DUF2442 domain-containing protein from *Campylobacter*

Target sequence (possibly one domain of the protein): MFCKITSVKALENYTLLIGFDDGKKFIYDILSLCEKFEVFRDLKTIKGLFKQVKIEPKGYALSWNSSIDISADEIYFGDTTKFVGG

Starting design (a nanobody, numbered sequentially from its first residue): QVQLQESGGGLVQAGGSLRLSCAASGNTSIIGVMGWYRQAPGKEREFVAGIRNGRTRYADSVKGRFTISRDNAKNTVYLQMNSLKPEDTAVYYCAAVVRLRSYGYWGQGTQVTVSS

Predicted starting complex, target first:
């Protein structure tokens, strides 16, 4: 709603490199969500699923499948999100 | 369900200041990001500022002049608007995004008019 994702790359250790429409890039660690919310647990338990991350068509979210998604706003304003450039 | 109520709009001379407030009520535990959009006559609604957990984002057009803040105990977000310009004239809308989601709730808006 507030932020659009323009790029995503799955890194090691359940970490994402994410670029936003304001030119900023962040590192986001999904592990805290896996521990807090059971719906994200499949990212750790299903081989290869984490690397299948996609930007939703309008850029307001990332998804791995029809059941697992996360909003751009949660990432941009998240507690575990680290600014790395831009 | 979440309800958002804006206040603090009005008429001010260029160079002046206003402070907008937006109080959230209802099931406020689902709210993640809160912030402000604005819509000037004949224009599309545009992002102004957003905040969560002390982290902020501002539109380039307001950076350095506007400050967003949030009182979690009151479920209220504030927009301090300084050095106002006629081009800041718009209806200002409070918005609240559901945690983890890209959808949320809008207020009804409050008019800000900046005269030259």
């Amino acid at each position: 709603m507030f932020c659009k994702i323009t790029s995503v790359k799955a890194l090691e250790n359940y970490t994402l490199l994410i670029g936003f429409d304001d030119g900023k890039k962040f590192i986001y660690d999904i592990l805290s969500l896996c521990e807090k919310f059971e719906v994200f647990r499949d990212l750790k338990t299903i081989k290869g699923l984490f690397k299948q991350v996609k930007i939703e068509p309008k850029g307001y979210a990332l998804s791995w499948n029809s059941s697992i998604d996360i909003s751009a706003d949660e990432i941009y304003f998240g507690d575990t999100t680290k600014f790395v450039g831009g | 369900q979440v309800q958002l109520q804006e206040s603090g709009g009005g008429l001010v001379q260029a160079g002046g200041s206003l402070r907008l407030s937006c109080a959230a009520s209802g099931n406020t535990s689902i709210i993640g990001v809160m912030g402000w959009y604005r819509q000037a006559p004949g224009k599309e609604r545009e992002f102004v500022a957003g905040i969560r957990n002390g982290r902020t984002r501002y539109a380039d057009s307001v950076k350095g002049r506007f400050t967003i803040s949030r009182d979690n105990a009151k479920n209220t977000v504030y927009l301090q608007m300084n050095s106002l310009k006629p081009e800041d004239t718009a209806v200002y809308y409070c918005a609240a995004v559901v945690r983890l989601r890209s959808y949320g709730y809008w207020g009804q808006g409050t008019q800000v008019t900046v005269s030259s």

All structures and binding effects described here were computed from models of the interface; none was measured by experiment.

### Variant 1: G50->Q

Introduced into the starting design, G50->Q produced a large predicted loss in binding to the target. G50 sits in the binder's CDR2, where it made only marginal contact with target F77. The model could not place the glutamine side chain with confidence, so no new contact explains the result. The added bulk may simply have lacked room. The starting design was kept.

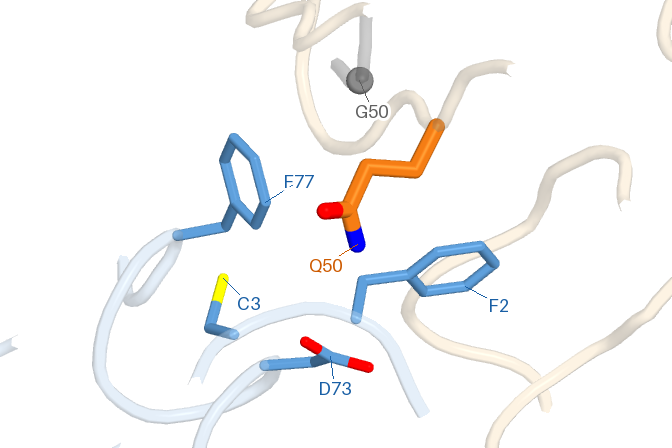
Close-up of G50->Q, with the old side chain in gray, the new one in orange and target residues F2, C3, D73 and F77 in blue. In every panel, a dashed line is a polar contact in that particular model; some don't hold up in repeat predictions, and the text doesn't count them.

### Variant 2: G50->I

By the model's reckoning, the G50->I variant was a weaker binder than the best design so far, still the starting design. The same CDR2 glycine, lightly touching target F77, was replaced here by a branched, greasy side chain. Its placement was again uncertain. Isoleucine is much larger than glycine, and size may have been the difficulty here too. The edit was not carried forward.

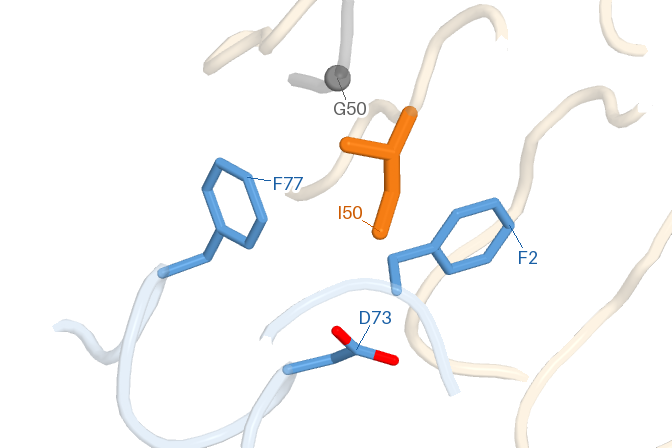
Close-up of G50->I with target residues F2, D73 and F77.

### Variant 3: R55->N

R55->N was worth a look, because it was predicted to leave binding to the target about the same. In CDR2, the R55 side chain packed against target F77 and T81 and hydrogen-bonded to the backbone of target G78 and T81. The shorter N55 kept contact with F77 and hydrogen-bonded to that residue's backbone instead. Elsewhere, binder R99 gained packing against target E74. These new contacts may have offset the lost ones. The starting design remained the best.

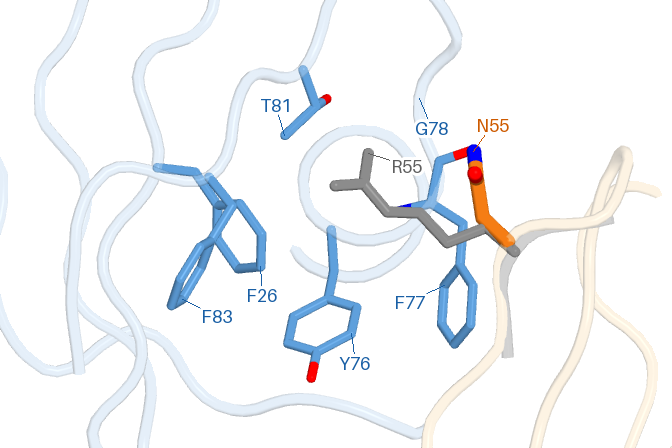
Close-up of R55->N with target residues F26, Y76, F77, G78, T81 and F83.

### Variant 4: L100->G

Predicted affinity class for L100->G: compromised. L100, in CDR3, packed its side chain on target F37 and E74, while its backbone hydrogen-bonded to target S71 and E74. Glycine kept only the backbone bond to E74. With no side chain to offer, it could not replace the leucine's hydrophobic packing, which probably contributed to the loss. The edit was dropped.

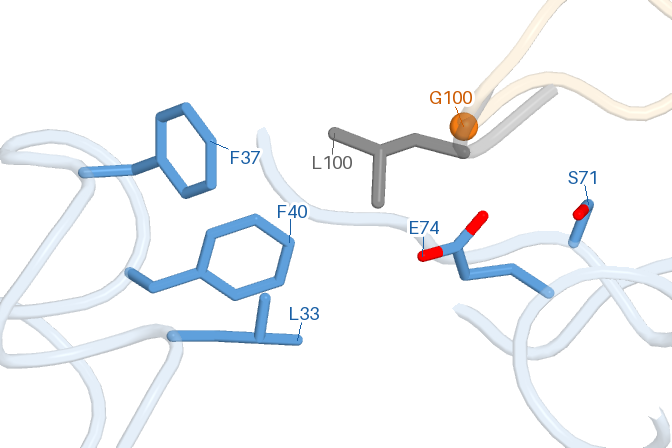
Close-up of L100->G with target residues L33, F37, F40, S71 and E74.

### Variant 5: S102->I

It would seem that S102->I left affinity for the target higher, as a prediction. S102, near the end of CDR3, had only slight contact with target M1, Y60 and S71; I102 packed firmly against all three. Binder N53 also gained a hydrogen bond to the backbone of target F77, and L100 gained packing on I70, although V97 lost its contact with M1. The larger hydrophobic side chain probably helped by covering more of the target's surface. This variant became the best design so far.

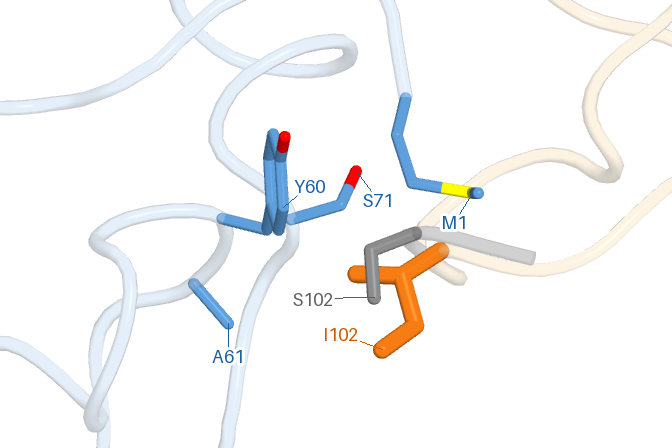
Close-up of S102->I with target residues M1, Y60, A61 and S71.

### Variant 6: V33->S

The binder with V33->S was predicted to be a much weaker hit than the best design so far, which now carried I102. V33 lies in CDR1 and packed on target F2, D73 and F77. The smaller, polar serine had no confidently modelled position. Losing a hydrophobic side chain beside two phenylalanines is a plausible cause. The edit was not kept.

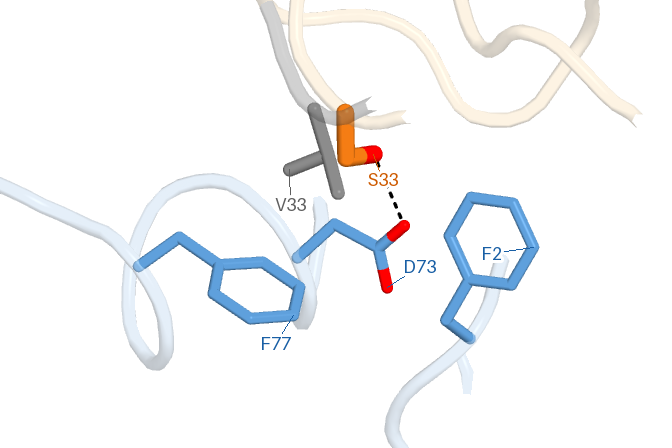
Close-up of V33->S with target residues F2, D73 and F77.

### Variant 7: G50->F

Introduced into the best design so far, G50->F produced a large predicted loss in binding to the target. The CDR2 glycine had brushed against target F2 and F77. Phenylalanine could in principle stack with these aromatic neighbors, yet the model found no reliable placement for it. Its size may have outweighed any such benefit. G50 was retained.

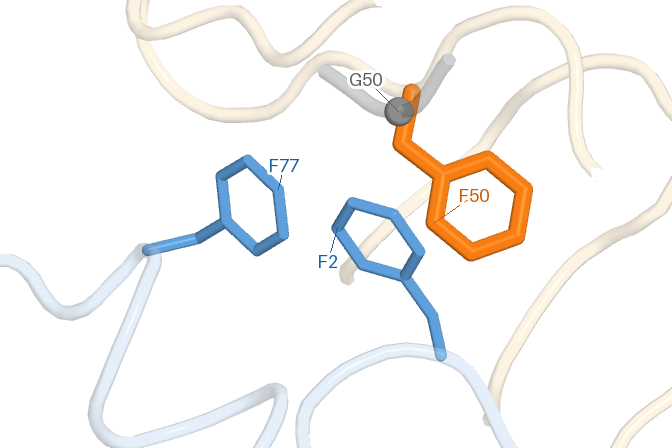
Close-up of G50->F with target residues F2 and F77.

### Variant 8: I51->R

By the model's reckoning, the I51->R variant was about as good a binder as the best design so far. I51, also in CDR2, had only a glancing contact with target F77, and R51 had much the same. Binder N53 lost its hydrogen bond to the backbone of F77, with no clear predicted cost. A side chain that contributes little contact may be exchanged with little effect. The best design was left unchanged.

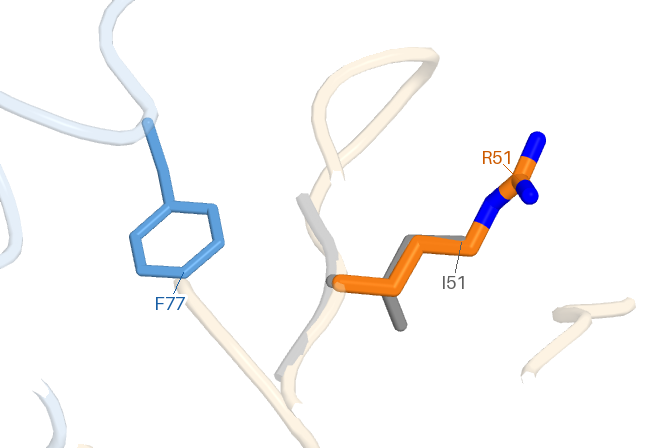
Close-up of I51->R with target residue F77.

### Variant 9: L100->G

L100->G was worth another look, now with I102 in place, because it was predicted to impair binding to the target severely. In this background L100 packed on target F37, I70 and E74, and its backbone hydrogen-bonded to S71 and E74. G100 kept only the backbone bond to E74. The salt bridge from binder R99 to E74 and the N53 bond to the backbone of F77 were also lost. Removal of the leucine's hydrophobic bulk remains a likely contributor. L100 stayed.

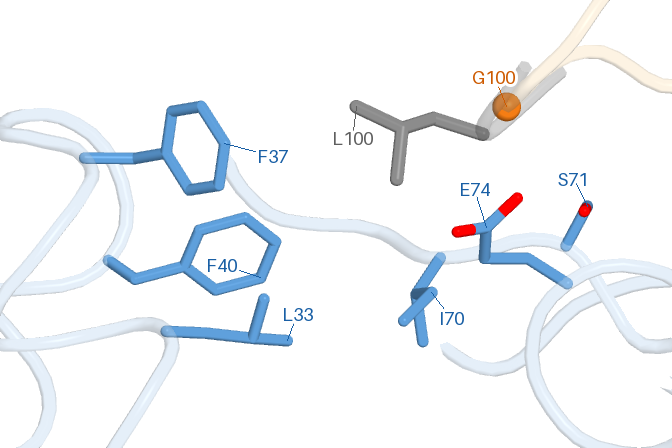
Close-up of L100->G beside I102, with target residues L33, F37, F40, I70, S71 and E74.

### Variant 10: V33->T

Predicted affinity class for V33->T: strongly compromised. Threonine is close to valine in size, and in CDR1 it still packed on target F2 and F77, though not on D73. Other binder residues shifted: R55 gained a hydrogen bond to the backbone of G78, while N53 lost its bond to the backbone of F77, R99 its salt bridge with E74, and L100 its packing on I70. Placing a polar hydroxyl in a largely greasy contact may have been unfavorable. V33 was kept.

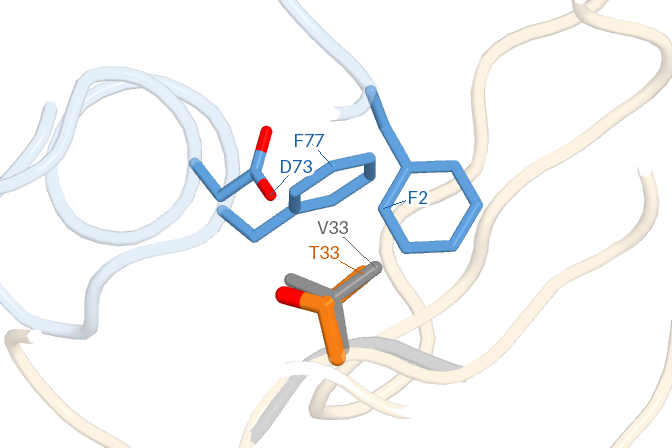
Close-up of V33->T with target residues F2, D73 and F77.

### Variant 11: R57->E

It would seem that R57->E left affinity for the target much lower, as a prediction. In CDR2, R57 formed salt bridges with target D21 and D22, hydrogen-bonded to the backbone of F2, and packed on C3, D22, Y76 and F77. E57 had no confidently modelled position. The edit put a negative charge where the target already presents two, so repulsion probably replaced attraction. The edit was rejected.

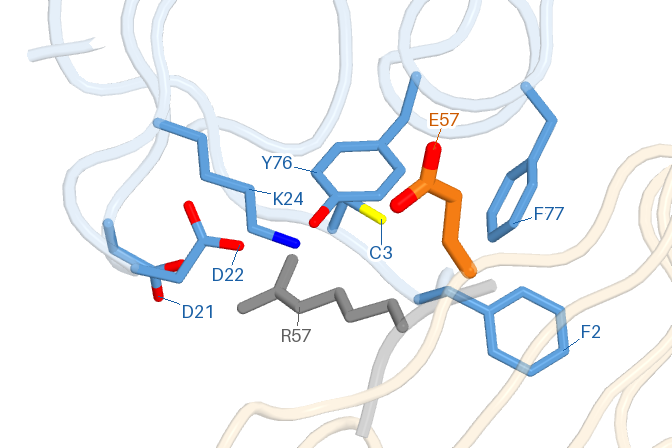
Close-up of R57->E with target residues F2, C3, D21, D22, K24, Y76 and F77.

### Variant 12: V97->S

The binder with V97->S was predicted to be a much stronger hit than the best design so far. V97, in CDR3, packed on target F2; S97 packed on both M1 and F2. That small change in contacts does not account for so large a gain, particularly as serine is less hydrophobic than valine. Its smaller size may have suited the space better, but this is only a guess. The variant became the best design so far, carrying both S97 and I102.

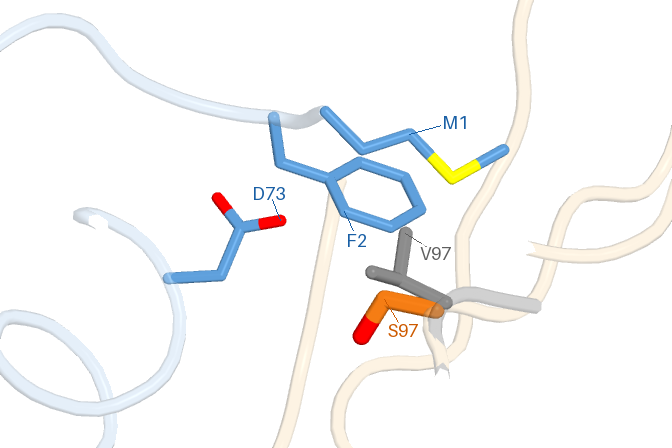
Close-up of V97->S with target residues M1, F2 and D73.

### Variant 13: G50->D

Introduced into the best design so far, G50->D produced a large predicted loss in binding to the target. Glycine at this CDR2 position again made only slight contact with target F77, and the aspartate could not be placed with confidence. Like the other replacements tried here, it is bulkier than glycine, which may be the common problem. The edit was discarded.

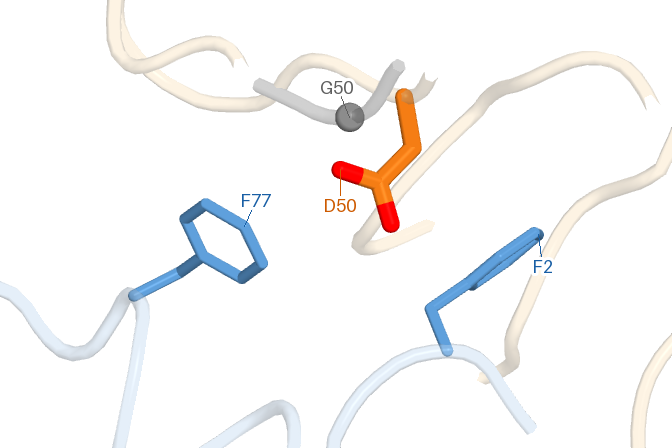
Close-up of G50->D with target residues F2 and F77.

### Variant 14: I102->M

By the model's reckoning, the I102->M variant was a much weaker binder than the best design so far. I102 packed on target Y60 and S71 from CDR3; M102 kept Y60 but exchanged S71 for A61. Nearby, binder R99 lost its packing on E74 and came close to K36, which has the same positive charge. Both side chains at 102 are hydrophobic, so the contacts only partly explain the size of the loss. I102 was retained.

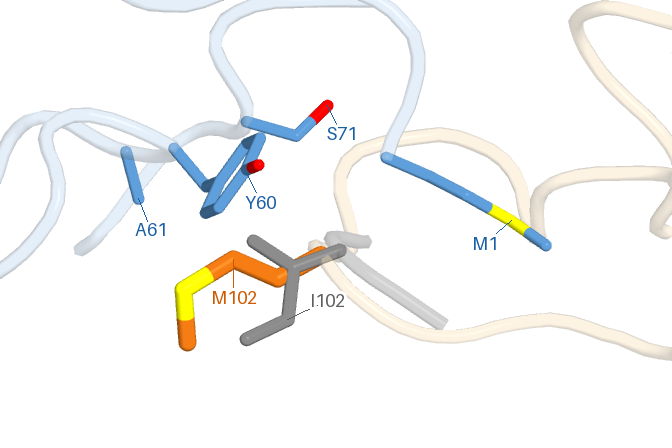
Close-up of I102->M with target residues M1, Y60, A61 and S71.

### Variant 15: R57->K

R57->K was worth a look, because it was predicted to impair binding to the target even though it preserved the positive charge. K57 kept the salt bridge with target D21 and the packing on C3, D22, Y76 and F77. Elsewhere, V33 gained packing on D73 and the I102 backbone bonded to that of M1, while N53 lost its packing on D79. The listed contacts do not explain the decline. R57 was kept.

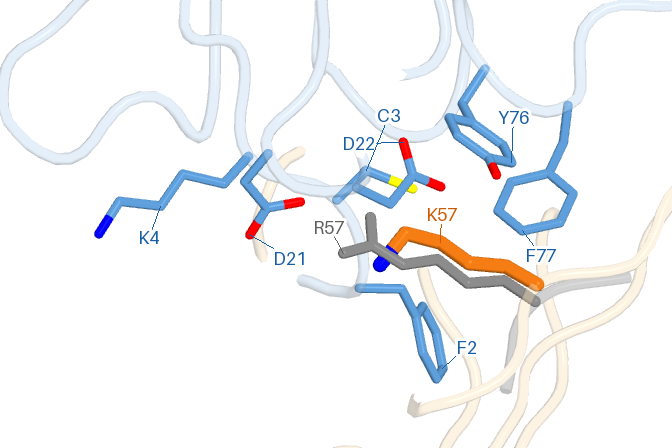
Close-up of R57->K with target residues F2, C3, K4, D21, D22, Y76 and F77.

### Variant 16: L100->I

Predicted affinity class for L100->I: essentially unaltered. I100 still packed on target F37, F40 and E74, losing only I70, and kept its backbone hydrogen bonds to S71 and E74. Binder R99 gained packing on F37 but lay near the like-charged K36. Isoleucine is as hydrophobic and about as large as leucine, which probably explains the tolerance. The best design still carried L100.

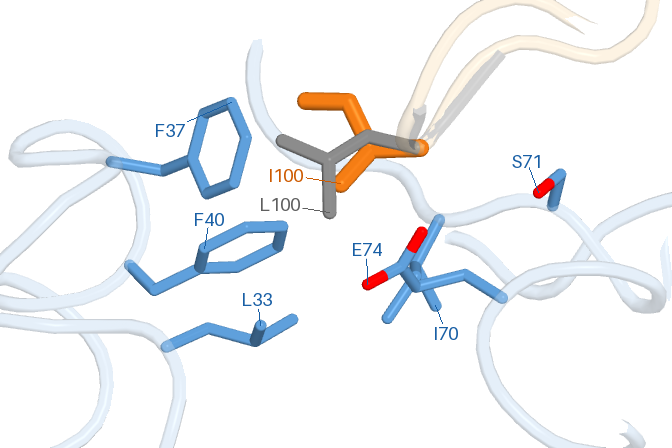
Close-up of L100->I with target residues L33, F37, F40, I70, S71 and E74.

### Variant 17: R55->N

It would seem that R55->N, retried with S97 and I102 present, left affinity for the target lower, as a prediction. Here R55 packed on target F26, Y76 and F77 and hydrogen-bonded to the backbone of Y76 and T81; N55 packed only on F77. Binder R52 exchanged its salt bridge with E74 for a hydrogen bond to the backbone of F77, and N53 exchanged its contacts with F77 and D79 for a hydrogen bond to D79. The shorter side chain probably reached too little of the surface. R55 stayed.

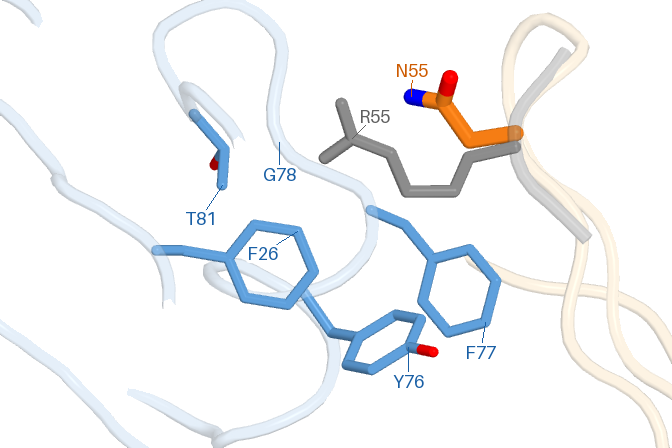
Close-up of R55->N beside S97 and I102, with target residues F26, Y76, F77, G78 and T81.

### Variant 18: R55->L

The binder with R55->L was predicted to be a weaker hit than the best design so far. Leucine packed on target F77 but lost F26, Y76 and both hydrogen bonds to the target's backbone. R52 gained a bond to the backbone of F77, while N53 gained one to D79 but lost its packing there. Leucine cannot hydrogen-bond through its side chain, a likely part of the cost. The edit was not adopted.

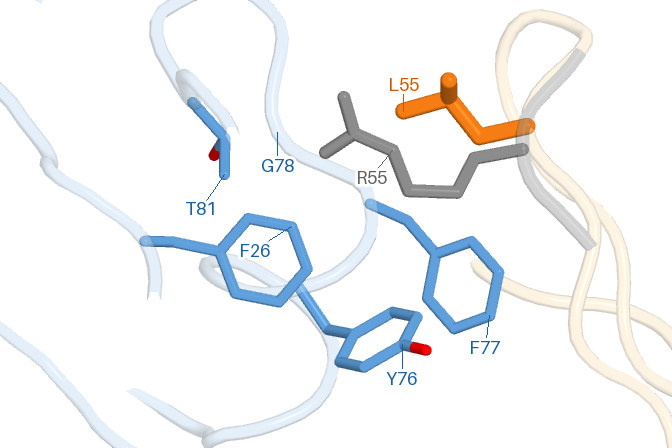
Close-up of R55->L with target residues F26, Y76, F77, G78 and T81.

### Overall best design

The best design overall was the starting nanobody with two edits, S102->I and V97->S. It was predicted to bind far better than the starting design.

Final sequence: QVQLQESGGGLVQAGGSLRLSCAASGNTSIIGVMGWYRQAPGKEREFVAGIRNGRTRYADSVKGRFTISRDNAKNTVYLQMNSLKPEDTAVYYCAASVRLRIYGYWGQGTQVTVSS

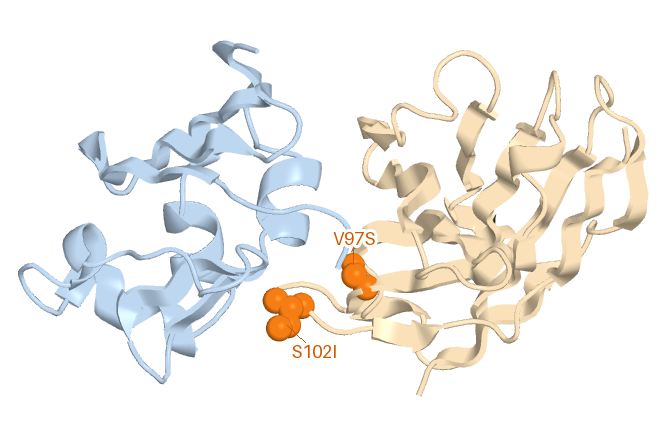
The whole final complex, with the target in pale blue, the binder in pale orange and the side chains that differ from the start as orange spheres.

### What this target favors in a binder

The predictions favor a greasy CDR1 contact and a positively charged CDR2, with CDR3 reaching across the target's F37, S71 and E74. At position 33, valine suits the surface around target F2 and F77; both polar replacements were costly. Position 50 is best left as glycine, since all four larger side chains lowered predicted binding.

At position 57, arginine is preferred beside target D21 and D22. Lysine was a poorer substitute, and a negative charge should be avoided. Arginine at 55 is also favored, though asparagine cost nothing clear in the starting background. Position 51 seems tolerant, on the evidence of one edit.

Position 100 needs a sizeable aliphatic side chain: leucine and isoleucine performed alike, while glycine failed twice. Position 102 favors isoleucine over serine or methionine, so hydrophobicity alone is not enough. Serine is preferred to valine at 97, for reasons the contacts leave unclear. R52, R99 and R101 form salt bridges with target E74, E74 and D69 in the final model; they were never varied, so keeping them is a sensible precaution, not a tested rule.